An arginine on one helix of the XkdN-like protein from Lactobacillaceae offers a binder both a positive charge to pair with and a long stem to lean against. Around it lie other helices, a strand region and a loop bearing a phenylalanine. Here an 83-residue helical minibinder is altered at this site, and each mutant is compared with the running best. The structures and binding effects may be plausible, but all are computed and none is measured.

Target sequence: MTTSIEAFLAPNVTPIENAEVNFDRFKAPFIVKPLSQAEAETIRKANMKREKNKLGGTTAQLNQNGYVDGLILAAVVQPDLNNADLQKSYGTPGKPLDTLRAMLLAGEYAELGNQVQKVSGFDEEEDVDEVAEDVKN

Starting binder: SMSLEERKEEIRELKKKGEFKKAYEKHVEAALLISNLEDFRKFKKELLKLMKKYAEKRGSESSYMSTGFAKFFLRDLERELAQ

Backbone model:
Amino acid sequence: MTTSIEAFLAPNVTPIENAEVNFDRFKAPFIVKPLSQAEAETIRKANMKREKNKLGGTTAQLNQNGYVDGLILAAVVQPDLNNADLQKSYGTPGKPLDTLRAMLLAGEYAELGNQVQKVSGFDEEEDVDEVAEDVKN
Amino acid sequence: SMSLEERKEEIRELKKKGEFKKAYEKHVEAALLISNLEDFRKFKKELLKLMKKYAEKRGSESSYMSTGFAKFFLRDLERELAQ
């Protein structure tokens, strides 16, 4: 008996849960969601550019700060960083990323980024050296 | 134009000089230009090793991706190449 497509229907797939990030200075947790492949691709492409130099060579660059900040901003579902009252209270109207960066101490922002990595399945380095050393063929 | 092999030599020279920040940046730049999947996979392994060593030597946070974000970035590129 085959039920191949039924196994992939949205109701039959285990959802990936958001993560709560608690900081002592706030009375409610930050909540971050896993990033989809489509979101990550969009953010990467928005922070890439390709240029030719005057010597005829090709360069490609990633704005790494913009990429990481973009991923973190896209992952935060609580607080609502688009909320006008929130933005105004931090002196950053119309600027959700600036609002987030104004809310958090440097260590808190780094921890938020760690949790975004974790909830999206990229929370730590694998032992790449051991895999690379066992090269056959 | 600068070939992949010339970029790898530049990166190697930067690493020998201890300029890991610049080597990291050049490595990311080179990864964006690789169109061959198997070459990309080899280059990815080299970049992740460099990032691990760089993270161990950094004294402060900077404009660089953490290893976790770097894995995410490289996997995203790899999937695009595999299409």

At the start, the binder's second helix lies along the target's strand residues A60 to L62. Its fourth helix sets F69, F72 and F73 against largely nonpolar target surface, while its D76 and E80 form salt bridges with that arginine, R44.

The mutant F69S/F72H is expected to reduce affinity greatly. Binder F69 rests on target V68, L71, G113, V116 and Q117, and binder F72 on A40, L71 and F122. With serine and histidine, the model finds no reliable binding arrangement, probably because too much hydrophobic contact is given up.

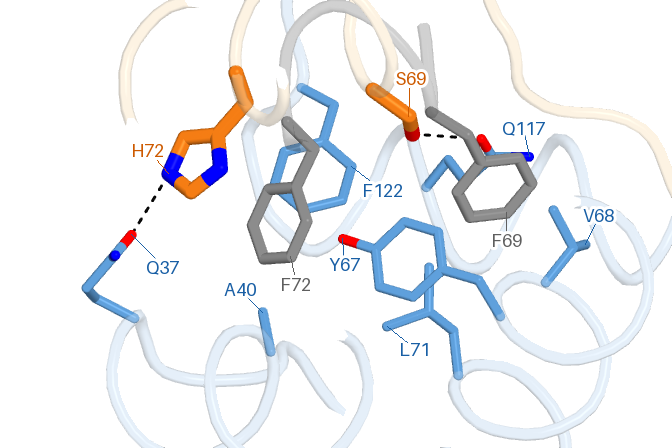
F69S/F72H near target V68, L71 and F122, with old side chains gray, new ones orange and target residues blue. The close-ups each come from a single predicted structure, whose polar contacts are dashed; only those that persist from model to model count as bonds in the text.

E25Q/S63V is expected to enhance affinity and becomes the running best. Binder E25 and S63 only graze the target. Q25 makes no lasting contact, but V63 settles on target Y109 and A110, a plausible home for a small nonpolar group. The binder also shifts: its Y24 and the backbone of its Y64 hydrogen-bond to target Q64, while its M65 leaves target Y67 and V68.

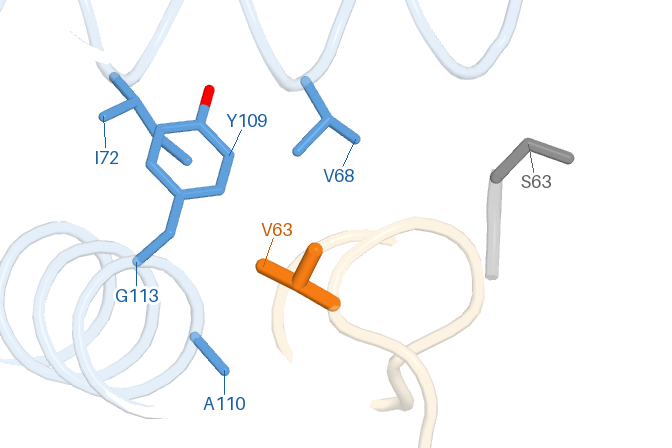
S63V near target Y109, A110 and G113, with the old binder laid onto the new pose.

With E29N/M65F, binding is more likely by the model, and both changes are kept. Binder E29 hardly reaches target A60, whereas the shorter, neutral N29 sits against A60 and Q61 and hydrogen-bonds to the backbone of L62. Binder F65 meets target Q64, where methionine had no stable partner. Binder Q25 now bonds to the L62 backbone too, so amides seem to suit this strand, though either change could account for the gain.

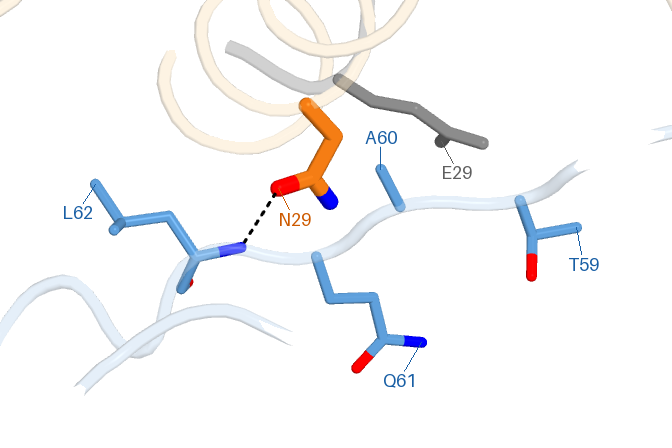
E29N beside target A60, Q61 and L62.

F69M/R75M makes the binder much less likely to bind, by the model. Flexible methionines replace binder F69, on the patch around target V68 and L71, and binder R75, which in this design forms a salt bridge with target E126. No dependable pose remains, and losing either the ring or the charge could be responsible.

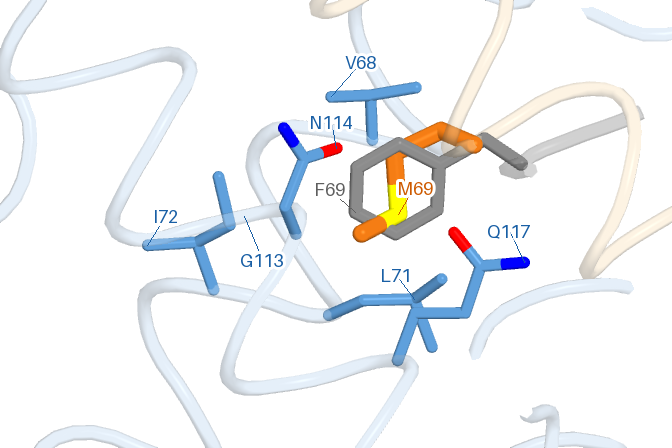
F69M near target V68, L71, I72 and Q117.

F72I is expected to enhance affinity, and it joins the running best. The binder's phenylalanine touches target L35, A40, L71 and F122, while isoleucine keeps only F122. Elsewhere, the backbones of binder G68 and F73 gain hydrogen bonds to target Q117 and Y67, respectively. The smaller side chain may let the helix seat better, even though it touches less itself.

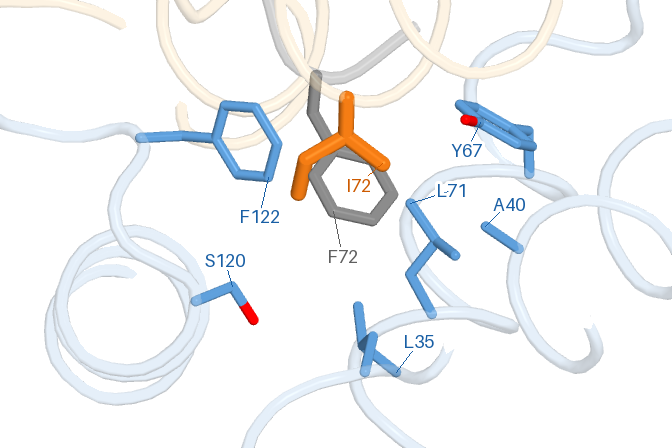
F72I among target L35, A40, L71 and F122.

A large drop in affinity is predicted for G68I. Binder G68 hydrogen-bonds through its backbone to target Q117, whereas isoleucine puts a side chain against N114 and Q117. The binder moves, and its Q25 and Y64 lose their bonds to target L62 and Q64. Despite some new contacts elsewhere, the helix appears to need the close approach that glycine allows.

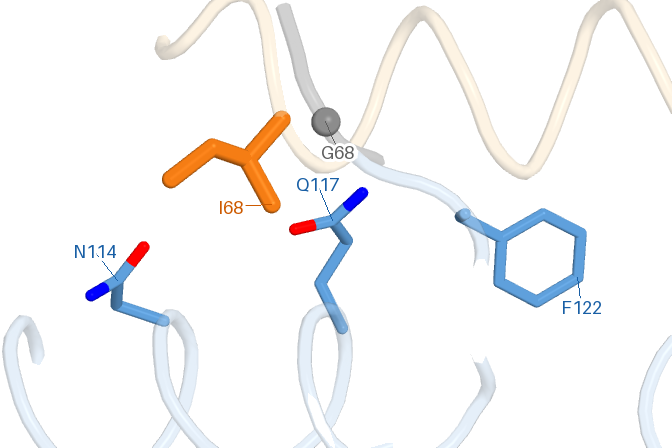
G68I next to target N114, Q117 and F122.

L32E/L77I is less likely to bind, by the model. Binder L32 nestles against target M48, A60, Q61 and L62. Glutamate gains salt bridges with target R44 and R50 but gives up Q61 and L62, while binder I77 leans on R44 as leucine did. The new charge pairs may not repay the cost of taking a carboxylate out of water, although L77I could also contribute.

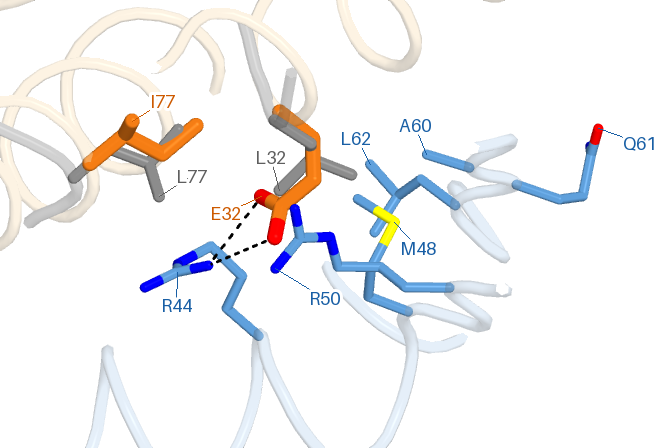
L32E/L77I near target R44, M48, R50 and L62.

L32E/R75K is expected to reduce affinity sharply. Glutamate again displaces the binder leucine beside target M48, and lysine replaces binder R75, which now lies against target F122. The model cannot place this mutant with confidence. Lysine keeps the charge but lacks arginine's flat end group, which may add to any cost at position 32.

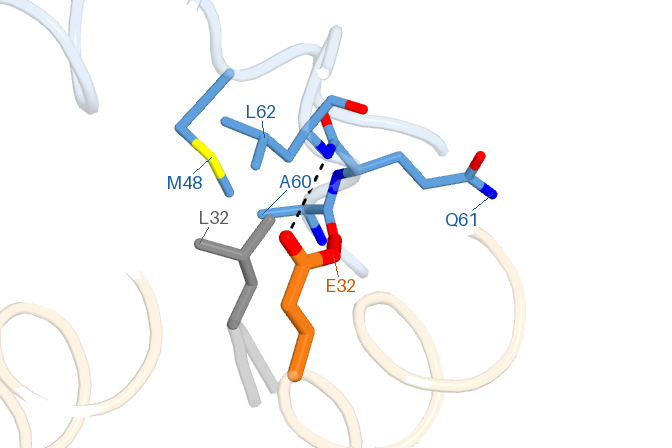
L32E beside target M48, A60, Q61 and L62.

For D76T/E80R, the modelled chance of binding falls steeply. Binder D76 pairs with target R44, and binder E80 with R44 and K45, despite the nearby negative charge of target E41. Removing one acid and reversing the other leaves no convincing pose, as one might expect when an arginine is made to face these basic residues.

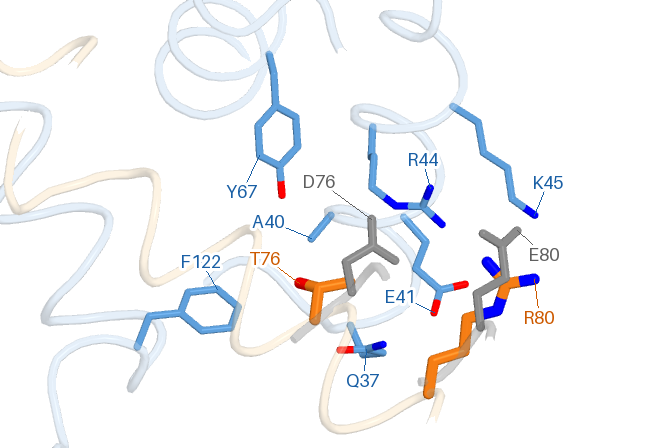
D76T/E80R facing target E41, R44 and K45.

Y24L/N29L is also far less likely to bind, by the model, and has no clear docking position. Binder Y24 rests on target Q64, and binder N29 bonds to the backbone of target L62. Leucine can reproduce neither the broad ring nor the amide's hydrogen bond, so both losses may matter.

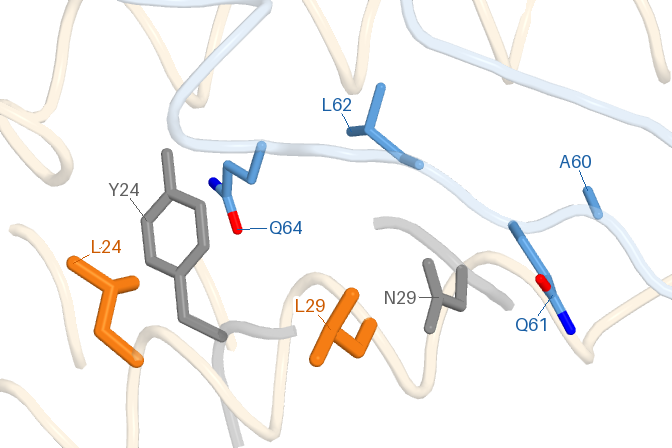
Y24L/N29L near target A60, Q61, L62 and Q64.

F69H is expected to reduce affinity by a wide margin. Histidine holds on to target V68 and L71 but loses I72, G113, V116 and Q117, and binder V63 also slips off G113. This lone change suggests that a ring is not enough. Together with the serine and methionine mutants, it points to a need for one that is both large and nonpolar.

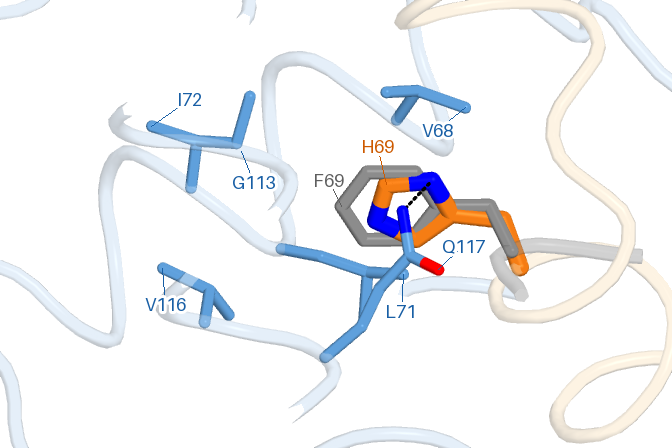
F69H among target V68, L71, I72 and V116.

The model rates I72R/E80N much less likely to bind, and it yields no trustworthy complex. A charged side chain replaces binder I72 against target F122, and a neutral amide replaces the acid that pairs with target R44 and K45. Either could be costly.

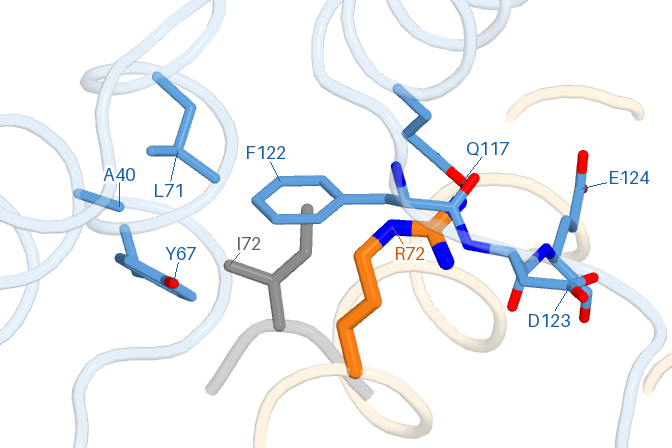
I72R near target L71, F122 and E124.

K71Y/I72W is expected to reduce affinity substantially. Binder Y71 stays on target F122 but loses lysine's hydrogen bond to the E124 backbone. Binder W72 reaches well beyond F122, to target L35, A40, L71, V116, Q117 and S120. Meanwhile, binder N29 loses target A60, and binder L33 loses T58 and T59. Bulk on the fourth helix may be prying the second helix off the strand, which would fit the earlier preference for isoleucine over phenylalanine.

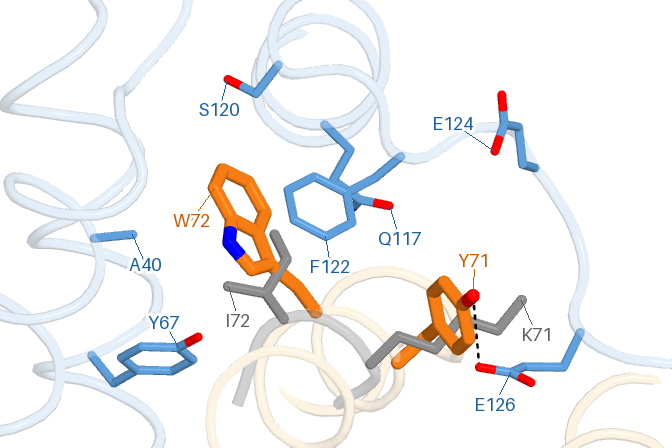
K71Y/I72W near target A40, Q117, F122 and E124.

With L32Q/R75I, binding becomes far less likely by the model. Binder I75 still touches target F122, but Q32 keeps only M48 of leucine's partners, and binder N29 and L33 lose part of their hold on the strand. Even an uncharged polar residue seems ill suited to position 32, though it is never changed alone.

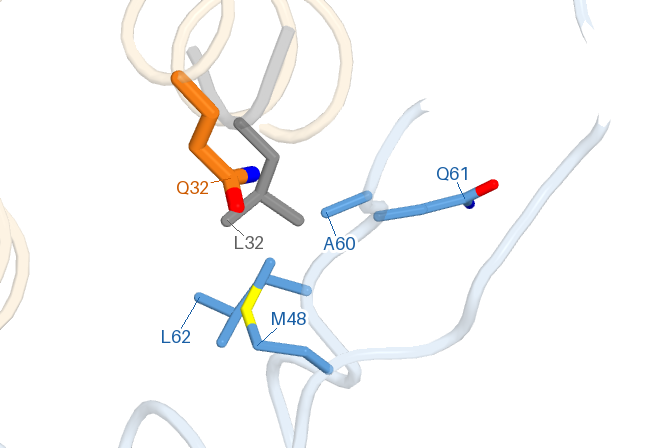
L32Q beside target M48, A60, Q61 and L62.

L33Y/K52E brings a large predicted loss of affinity, with no settled pose. Binder L33 lies along target T58, T59 and A60, where tyrosine may be too bulky. Binder K52 only brushes target V131, so its contacts say little about the effect of reversing its charge.

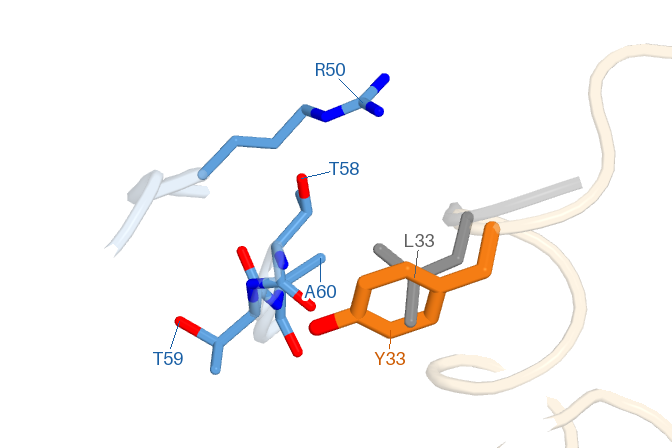
L33Y near target T58, T59 and A60, with the mutant laid onto the earlier design's pose.

Y24N is expected to reduce affinity severely, and the model no longer docks the binder reliably. Binder Y24 touches only target Q64, which hardly explains so large an effect. Since the mutant with leucine here also fares badly, the ring may additionally support the binder's own fold.

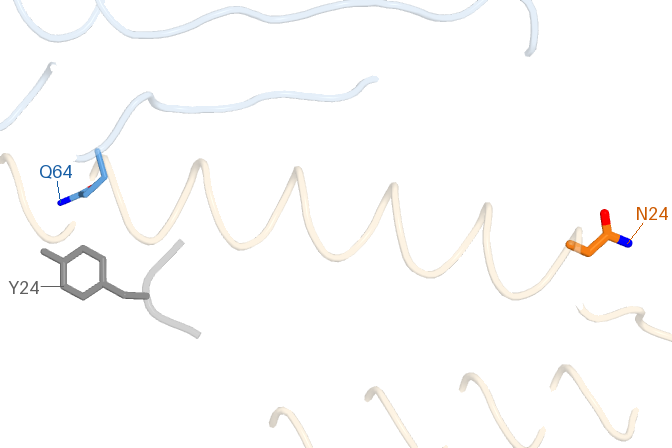
Y24N beside target Q64, with the mutant laid onto the earlier design's pose.

The best design overall carries E25Q/E29N/S63V/M65F/F72I. By the model, it is far more likely to bind than the starting binder, and its interface is predicted with confidence.

Final binder: SMSLEERKEEIRELKKKGEFKKAYQKHVNAALLISNLEDFRKFKKELLKLMKKYAEKRGSESVYFSTGFAKIFLRDLERELAQ

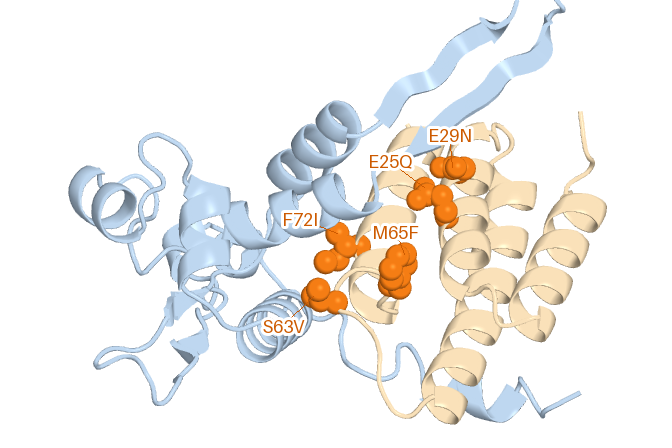
The final complex, with the target pale blue, the binder pale orange and side chains that differ from the start as orange spheres.

On the binder's fourth helix, the predictions favor phenylalanine at 69 for the patch around target V68 and L71, glycine at 68 beside target Q117, and a medium-sized nonpolar residue such as isoleucine at 72 against target F122. On the second helix they favor tyrosine at 24 against target Q64.

Paired changes give less certain support to binder amides at 25 and 29 for the backbone of target L62, leucines at 32 and 33 along the strand, and valine at 63 and phenylalanine at 65 in the loop. The same holds for keeping binder K71 and R75 by target F122, and acids at 76 and 80 opposite target R44 and K45.

The predictions disfavor polar groups on the nonpolar patches, loss of those acids, and extra bulk at binder positions 68 and 72. A side chain that adds contacts of its own can still lower predicted affinity, apparently when it keeps the two helices from sitting on the target together.